Target, a DUF3060 domain-containing protein from Tahibacter sp.: MPARAGTLTDPATGATCTDRQDVLITRDDFRLVLDGVCGKVTIRASKGSLNVDEVTSIQVVGSGVTVLNQKVGTLTVEGSNNMLNMTEVGEAIVAGDNNTLLGDAYGRVHFRGKNNTVNSSNKPETVDEGSGNRVM

Starting binder, a nanobody: QVQLQESGGGLVQAGGSLRLSCAASGSIYRLLVMDWDRQAPGKQRELVATIASFGITYYADSVKGRFTISRDNAKNTVYLQMNSLKPEDTAVYYCNANVLLPDGYQADYWGQGTQVTVSS

Predicted structure:
Amino acid sequence: MPARAGTLTDPATGATCTDRQDVLITRDDFRLVLDGVCGKVTIRASKGSLNVDEVTSIQVVGSGVTVLNQKVGTLTVEGSNNMLNMTEVGEAIVAGDNNTLLGDAYGRVHFRGKNNTVNSSNKPETVDEGSGNRVM
Amino acid sequence: QVQLQESGGGLVQAGGSLRLSCAASGSIYRLLVMDWDRQAPGKQRELVATIASFGITYYADSVKGRFTISRDNAKNTVYLQMNSLKPEDTAVYYCNANVLLPDGYQADYWGQGTQVTVSS
């Protein structure tokens, strides 16, 4: 497996992604603002907040997480009770439960979990394989 | 099990063009992110281009305006159109895919690489 320039693992707030560095967050109760344009962001931790402007993808594995984001291609939410305050999202796949996704534009939303809400300014293409989910 | 197969590499004169393909096969629910990386002799592997769902793309500065990444979701295939090739583009090109599997797990897969050689 060839290596790329290093992943930012549990960085300090204010760290800068360069050339779409990937980010891994593993410590609960994080509070991070990241600068620059990041690659694949993986949040395995719970009970924290992330502010990041543009990223290739965000995967939320943890629960009780708040994300503020301006632009992402693919958003996946596996955990529960997360608040995703987004702006532009290409595709969102929501496998967890009780998540709230806000934003201006979602290209596609795919629900696999339960009781999730998407409140977007547009009308996204929606596939619902779960239950109790709403697009408002 | 997912496999990535690159093709389209070869020897080309400076100023020429090549089109690389990366075909993904196996049990795939959805391709989430596809990357092309390259590694030149004696150098670290570097990201060349990325395409995410909904067509969002990124290019390294060294290839902007010359390379174009695209995807065909029906064929689970990603392409890298390389125009105006330069000797410094000589490298092994690798594709990487972040894949959503039918059982709900996400995993990264890498191809074996394809050689691109640009002669002056």
């Amino acid at each position: 497996m060839p290596a790329r320039a290093g992943t930012l693992t549990d960085p300090a707030t204010g760290a800068t992604c360069t050339d779409r560095q990937d980010v891994l967050i593993t410590r609960d109760d994080f509070r991070l603002v990241l600068d620059g344009v990041c690659g694949k962001v993986t949040i395995r931790a719970s009970k924290g907040s992330l502010n990041v402007d543009e990223v290739t993808s965000i995967q939320v594995v943890g629960s009780g997480v708040t994300v503020l984001n301006q632009k992402v291609g693919t958003l996946t939410v596996e955990g529960s009770n997360n608040m995703l305050n987004m702006t532009e999202v290409g595709e969102a796949i929501v496998a967890g439960d009780n998540n709230t996704l806000l934003g201006d534009a979602y290209g596609r939303v795919h629900f696999r979990g339960k009781n999730n809400t998407v409140n977007s300014s547009n009308k996204p293409e929606t596939v619902d394989e779960g239950s109790g989910n709403r697009v408002m | 099990q997912v496999q990535l197969q690159e093709s389209g590499g070869g020897l080309v004169q400076a100023g020429g063009s090549l089109r690389l393909s990366c075909a993904a096969s196996g049990s795939i629910y959805r391709l989430l992110v596809m990357d092309w990386d390259r590694q030149a002799p004696g150098k670290q592997r570097e990201l060349v281009a990325t395409i995410a769902s909904f067509g969002i793309t990124y290019y390294a500065d060294s290839v902007k305006g010359r390379f174009t990444i695209s995807r065909d979701n029906a064929k689970n295939t990603v392409y890298l159109q390389m125009n105006s090739l330069k000797p410094e583009d000589t490298a092994v090109y690798y594709c990487n895919a972040n894949v959503l599997l039918p059982d709900g797990y996400q995993a990264d897969y890498w191809g074996q690489g394809t050689q691109v050689t640009v002669s002056s």

The site spans several target strands and neighbouring loops, mixing threonines (T56, T74, T76) with charged residues (R4, R20, K40, E54, E78, E91). Numbering runs sequentially along each chain rather than by an antibody scheme. All structures and binding effects here come from computation, not experiment. Each round mutates the current lead, the best binder so far.

Q: Binder Q106, in CDR3, rests against target Q59 and T76 and hydrogen-bonds to T76 and E78. What does Q106R do?

A: It brings a predicted loss, and the starting design stays. No reliable pose emerges; arginine may fit poorly despite the nearby acid.

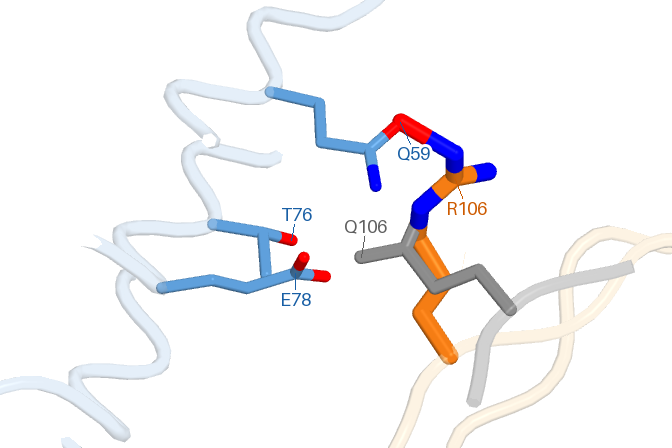
Q106R beside target Q59, T76 and E78, with the old side chain gray, the new one orange and target residues blue. Each close-up shows one of several predicted models, with close polar atoms joined by dashes; only those that persist from model to model count as bonds in the text.

Q: Binder Y58, in CDR2, lies against target R20. How does Y58W fare?

A: Predicted affinity rises, making this the current lead. Tryptophan keeps R20 and reaches target E54 and T56, so its broader ring probably covers more surface. Binder L32 also gains a backbone hydrogen bond to target T74.

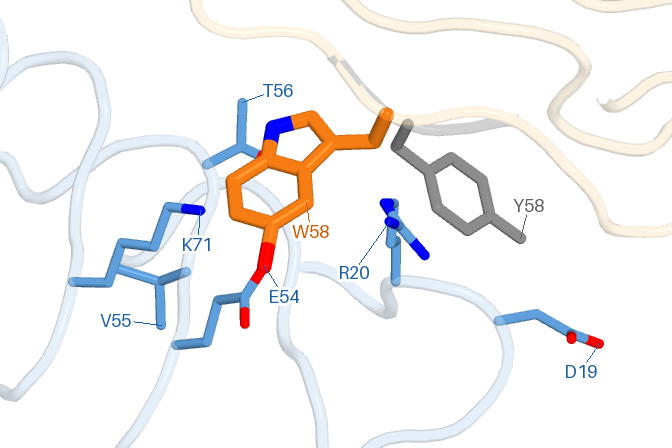
Y58W with target R20, E54 and T56.

Q: Binder Q106 still hydrogen-bonds to target T76 and E78. What follows from Q106E?

A: The mutation is predicted to impair binding and is dropped. Glutamate forms a salt bridge with target K40, but loses those hydrogen bonds and sits near E78, which likely repels it.

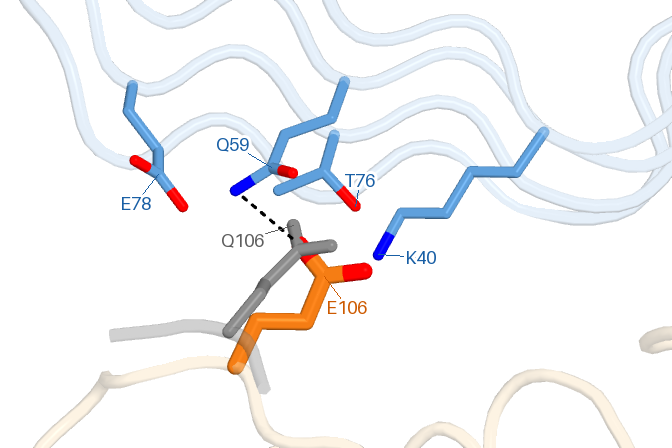
Q106E with target K40, Q59, T76 and E78.

Q: Binder W58 contacts target R20, E54 and T56. What about W58S?

A: Predicted affinity falls sharply, so W58 stays. The complex cannot be placed with confidence; serine presumably lacks the surface to replace an aromatic ring.

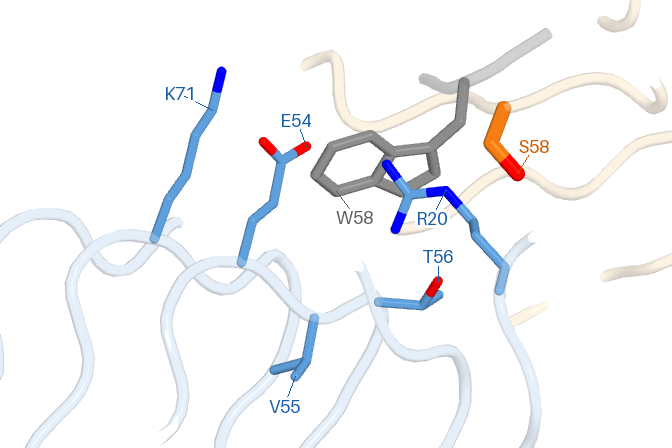
W58S with target R20, E54 and T56.

Q: Binder F54, in CDR2, sits against target G90, G107 and R108. What does F54M do?

A: It gives a predicted gain and is carried forward. Methionine touches the same residues, so the contacts do not explain the result, though a flexible chain may settle better against these loops.

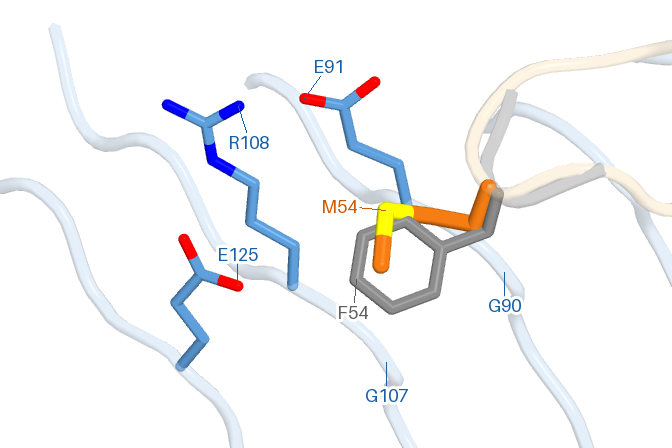
F54M with target G90, G107 and R108.

Q: Binder R30, in CDR1, forms a salt bridge with target E91, close to positively charged target R108. How does R30K fare?

A: It is predicted to improve binding and joins the current lead. Lysine keeps the bridge, remains near R108 and adds packing against target E91 and I93. That closer fit may outweigh contacts lost at binder V33 and S53.

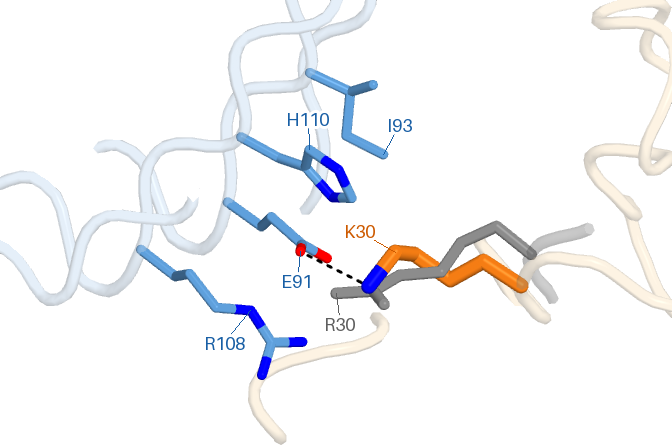
R30K with target E91, I93 and R108.

Q: Binder P102, in CDR3, only grazes target R112. What happens with P102Q?

A: Predicted affinity is essentially unchanged, and the current lead keeps proline. Glutamine finds no lasting partner, suggesting a peripheral position, although binder Q106 loses its hydrogen bond to target E78.

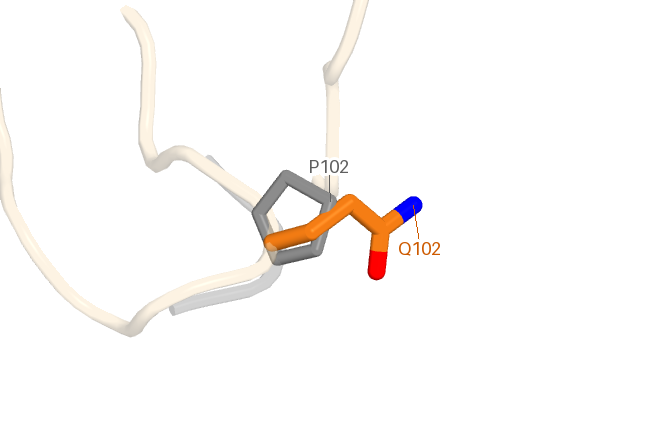
P102Q, with no target residue near enough to draw.

Q: Binder Y29, in CDR1, hydrogen-bonds to target H110 and E129 and leans on H110 and R112. What does Y29R do?

A: The predicted loss is large, and Y29 is retained. No dependable pose results, but arginine plausibly forfeits the ring's fit while bringing positive charge toward R112.

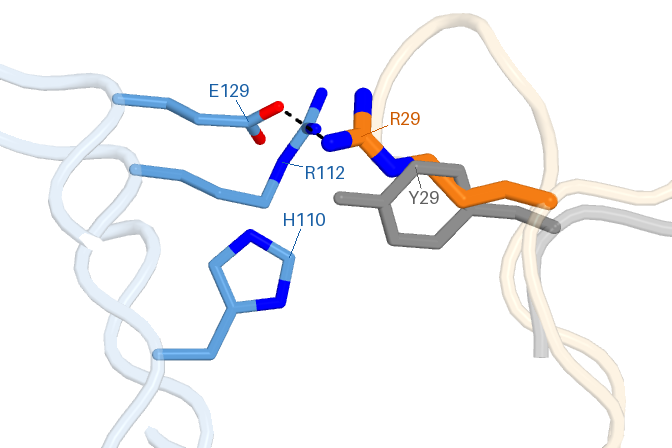
Y29R with target H110, R112 and E129.

Q: Binder S53, in CDR2, hydrogen-bonds to target T74 and E91. What about S53L?

A: Predicted affinity falls steeply, so serine stays. The binding geometry is uncertain; leucine adds bulk and removes the hydroxyl, and either could matter.

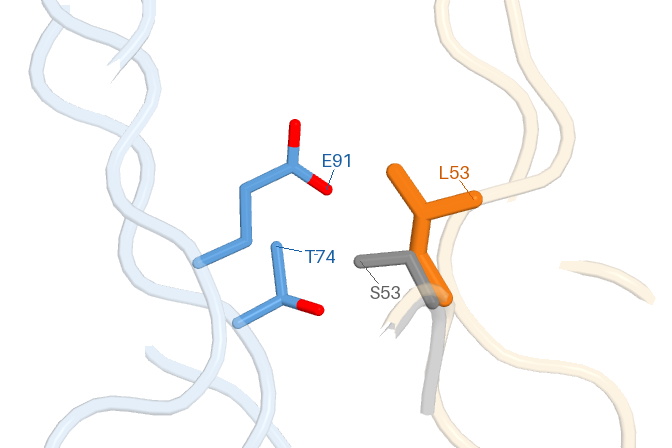
S53L with target T74 and E91.

Q: Binder Q106 touches target Q59 and hydrogen-bonds to T76 and E78. How does Q106N fare?

A: It is predicted to impair binding severely and is discarded. Asparagine holds T76 but misses Q59 and E78, probably because it is one carbon shorter. Binder K30, L32 and M54 lose contacts too.

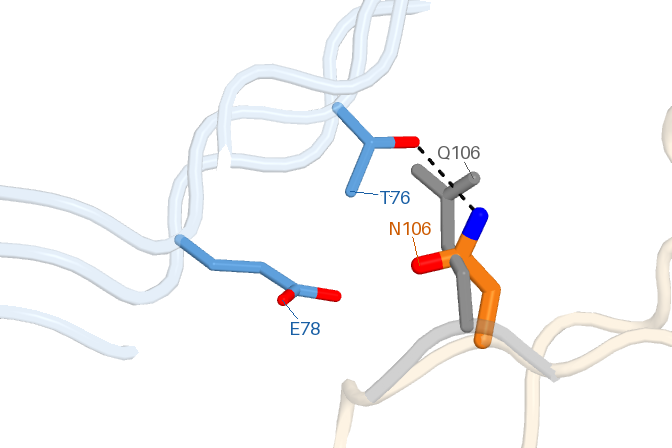
Q106N with target T76 and E78, the old binder overlaid on the new pose.

Q: With binder Q106 again contacting target Q59, T76 and E78, what does Q106L do?

A: A large predicted loss leaves the current lead in place. There is no trustworthy pose to inspect, but leucine's inability to form side-chain hydrogen bonds is a likely cause.

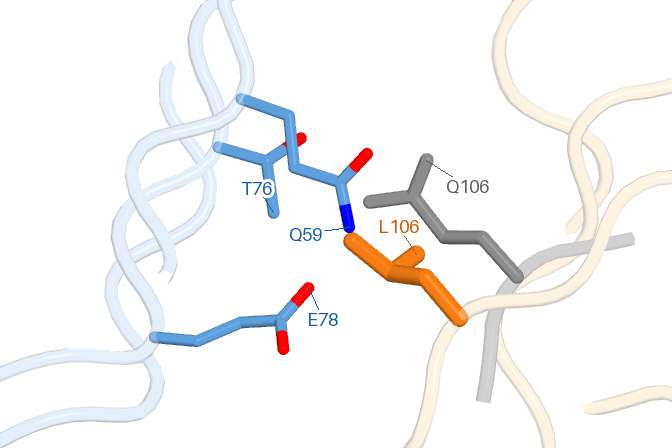
Q106L with target Q59, T76 and E78.

Q: Starting from those same contacts of binder Q106, what follows from Q106T?

A: Predicted affinity falls heavily, and glutamine stays. The pose is unresolved; threonine is polar but probably too short to span target T76 and E78.

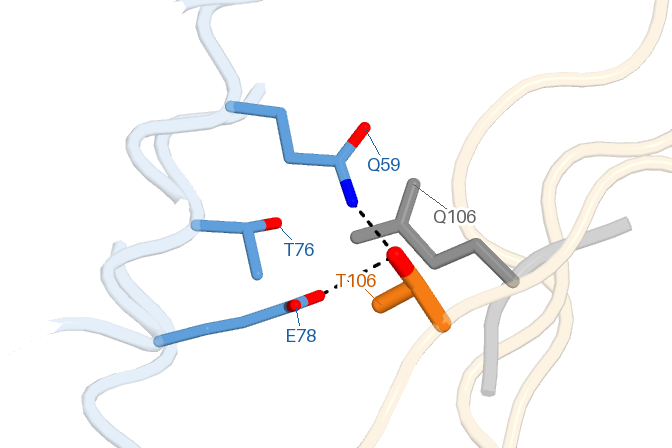
Q106T with target Q59, T76 and E78.

Q: Binder S53 still hydrogen-bonds to target T74 and E91. What happens with S53N?

A: The mutation is set aside after a large predicted loss, with no convincing placement. Since both leucine and polar asparagine fare badly, limited room is the likely constraint.

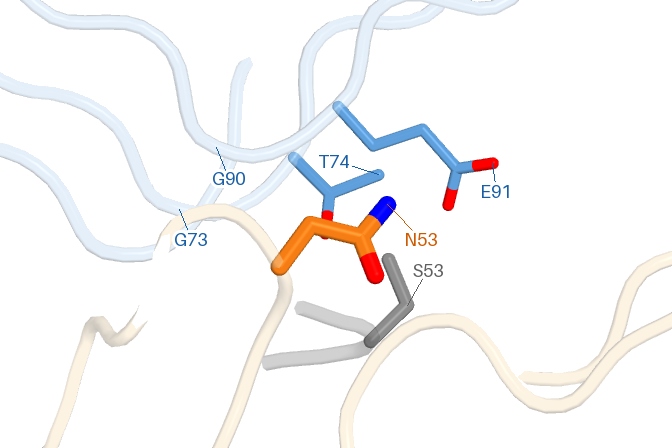
S53N overlaid on the earlier design's pose, with target G73, T74, G90 and E91.

Q: Binder I56, in CDR2, lightly brushes target K71, V72, G73, E88 and G90. What does I56Y do?

A: Predicted affinity rises, giving a new current lead. Tyrosine hydrogen-bonds to target R20 and E54 and lies against them, T56 and the K71–G73 loop, apparently filling underused space. Binder S53 regains its backbone hydrogen bond to target T74, while binder W58 gives up contacts with target E54 and T56.

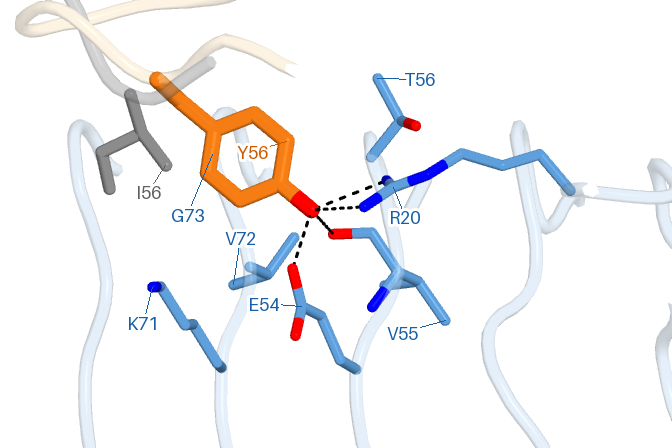
I56Y with target R20, E54, T56 and K71–G73.

Q: In this lead, binder Q106 keeps its contacts with target Q59, T76 and E78. How does Q106E fare here?

A: This round gives a large predicted loss, so Q106 remains. Glutamate preserves the Q59 and T76 contacts but loses the hydrogen bond to E78, again suggesting repulsion between the acids.

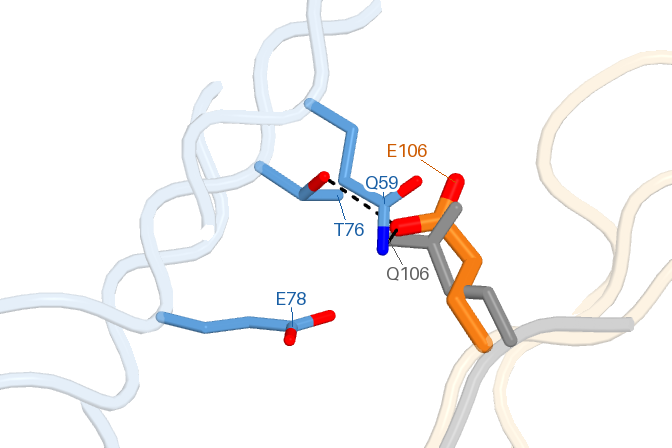
Q106E with target Q59, T76 and E78.

Q: Binder A52, in CDR2, nestles against target G73. What about A52D?

A: It is predicted to impair binding and is not kept. Aspartate only skims target G73 and T74, and binder S53 loses its backbone hydrogen bond to T74. Despite some new contacts elsewhere, a larger, charged group seems ill suited to this close approach.

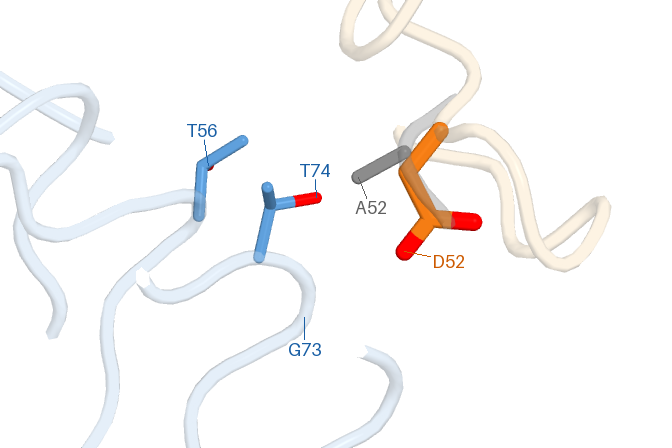
A52D with target T56, G73 and T74.

Q: Binder Y56 hydrogen-bonds to target R20 and E54 and touches T56 and K71–G73. What does Y56W do?

A: Predicted affinity falls sharply, and tyrosine stays. Tryptophan still touches target R20, T56 and K71, but loses the hydrogen bonds and the V72 and G73 contacts. Binder Q106 also loses its bond to target E78. Tyrosine's hydroxyl and shape probably matter more than ring size.

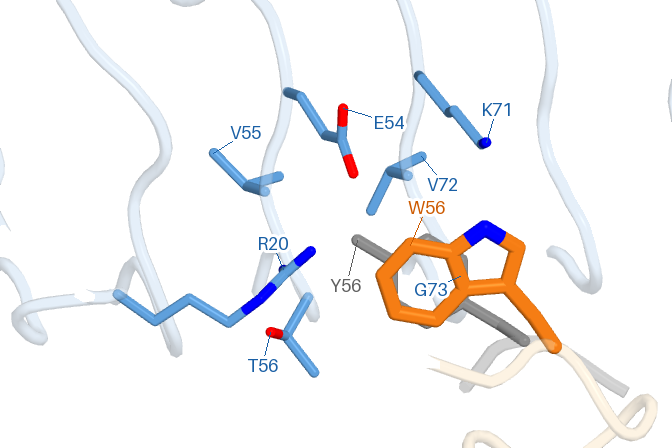
Y56W with target R20, E54, T56 and K71–G73.

Q: Binder V33, in CDR1, rests on target T56. What happens with V33T?

A: A large predicted loss follows, and valine is kept. No firm pose is available to explain it, but the two residues are similar in shape, which suggests that the added hydroxyl is unwelcome.

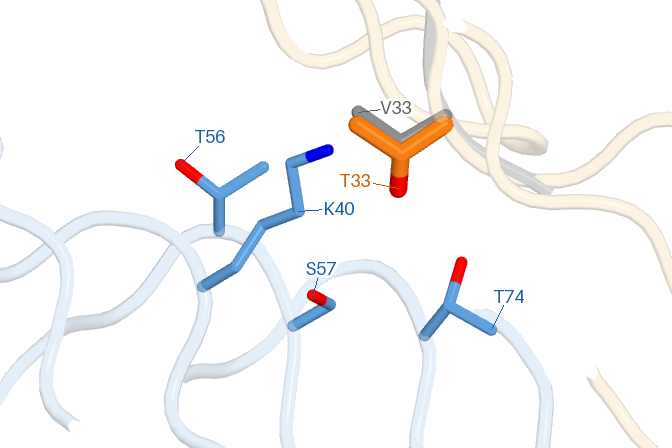
V33T with target K40, T56, S57 and T74.

The best design overall carries R30K/F54M/I56Y/Y58W. It shows a large predicted gain over the start, with moderate confidence in the modelled interface.

Final binder: QVQLQESGGGLVQAGGSLRLSCAASGSIYKLLVMDWDRQAPGKQRELVATIASMGYTWYADSVKGRFTISRDNAKNTVYLQMNSLKPEDTAVYYCNANVLLPDGYQADYWGQGTQVTVSS

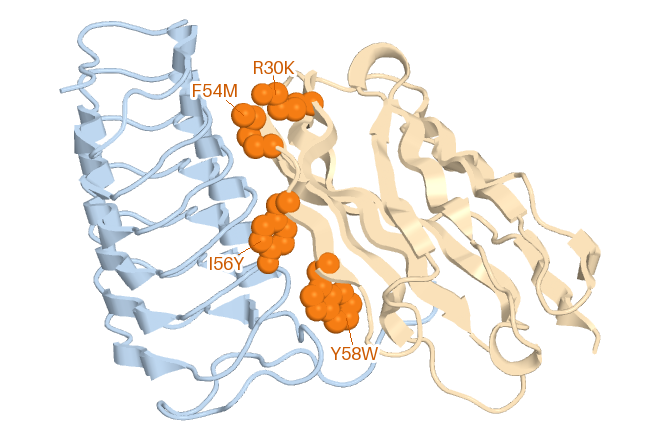
The final complex, with the target pale blue, the binder pale orange and the mutated side chains as orange spheres.

The predictions favor a binder whose CDR2 combines small residues with broad ones. Binder A52 and S53 sit close to target G73, T74 and E91, while flexible M54 lies against the loops at target G90 and G107. Binder Y56 supplies a ring and hydrogen bonds at target R20 and E54, with binder W58 also covering R20.

In CDR1, they favor Y29 against target H110 and E129, lysine at 30 for target E91, and nonpolar V33 against target T56. In CDR3, Q106 beats every replacement tried, apparently because a neutral amide of that length reaches both target T76 and E78. Salt bridges from binder D35 and D37 to target R4, and from binder D108 to target K40, are also modelled, though no round tests them.

The changes to avoid, by these predictions, are added bulk at binder 52 or 53, arginine at 29, a hydroxyl at 33, tryptophan at 56, loss of the ring at 58, and an acid facing target E78.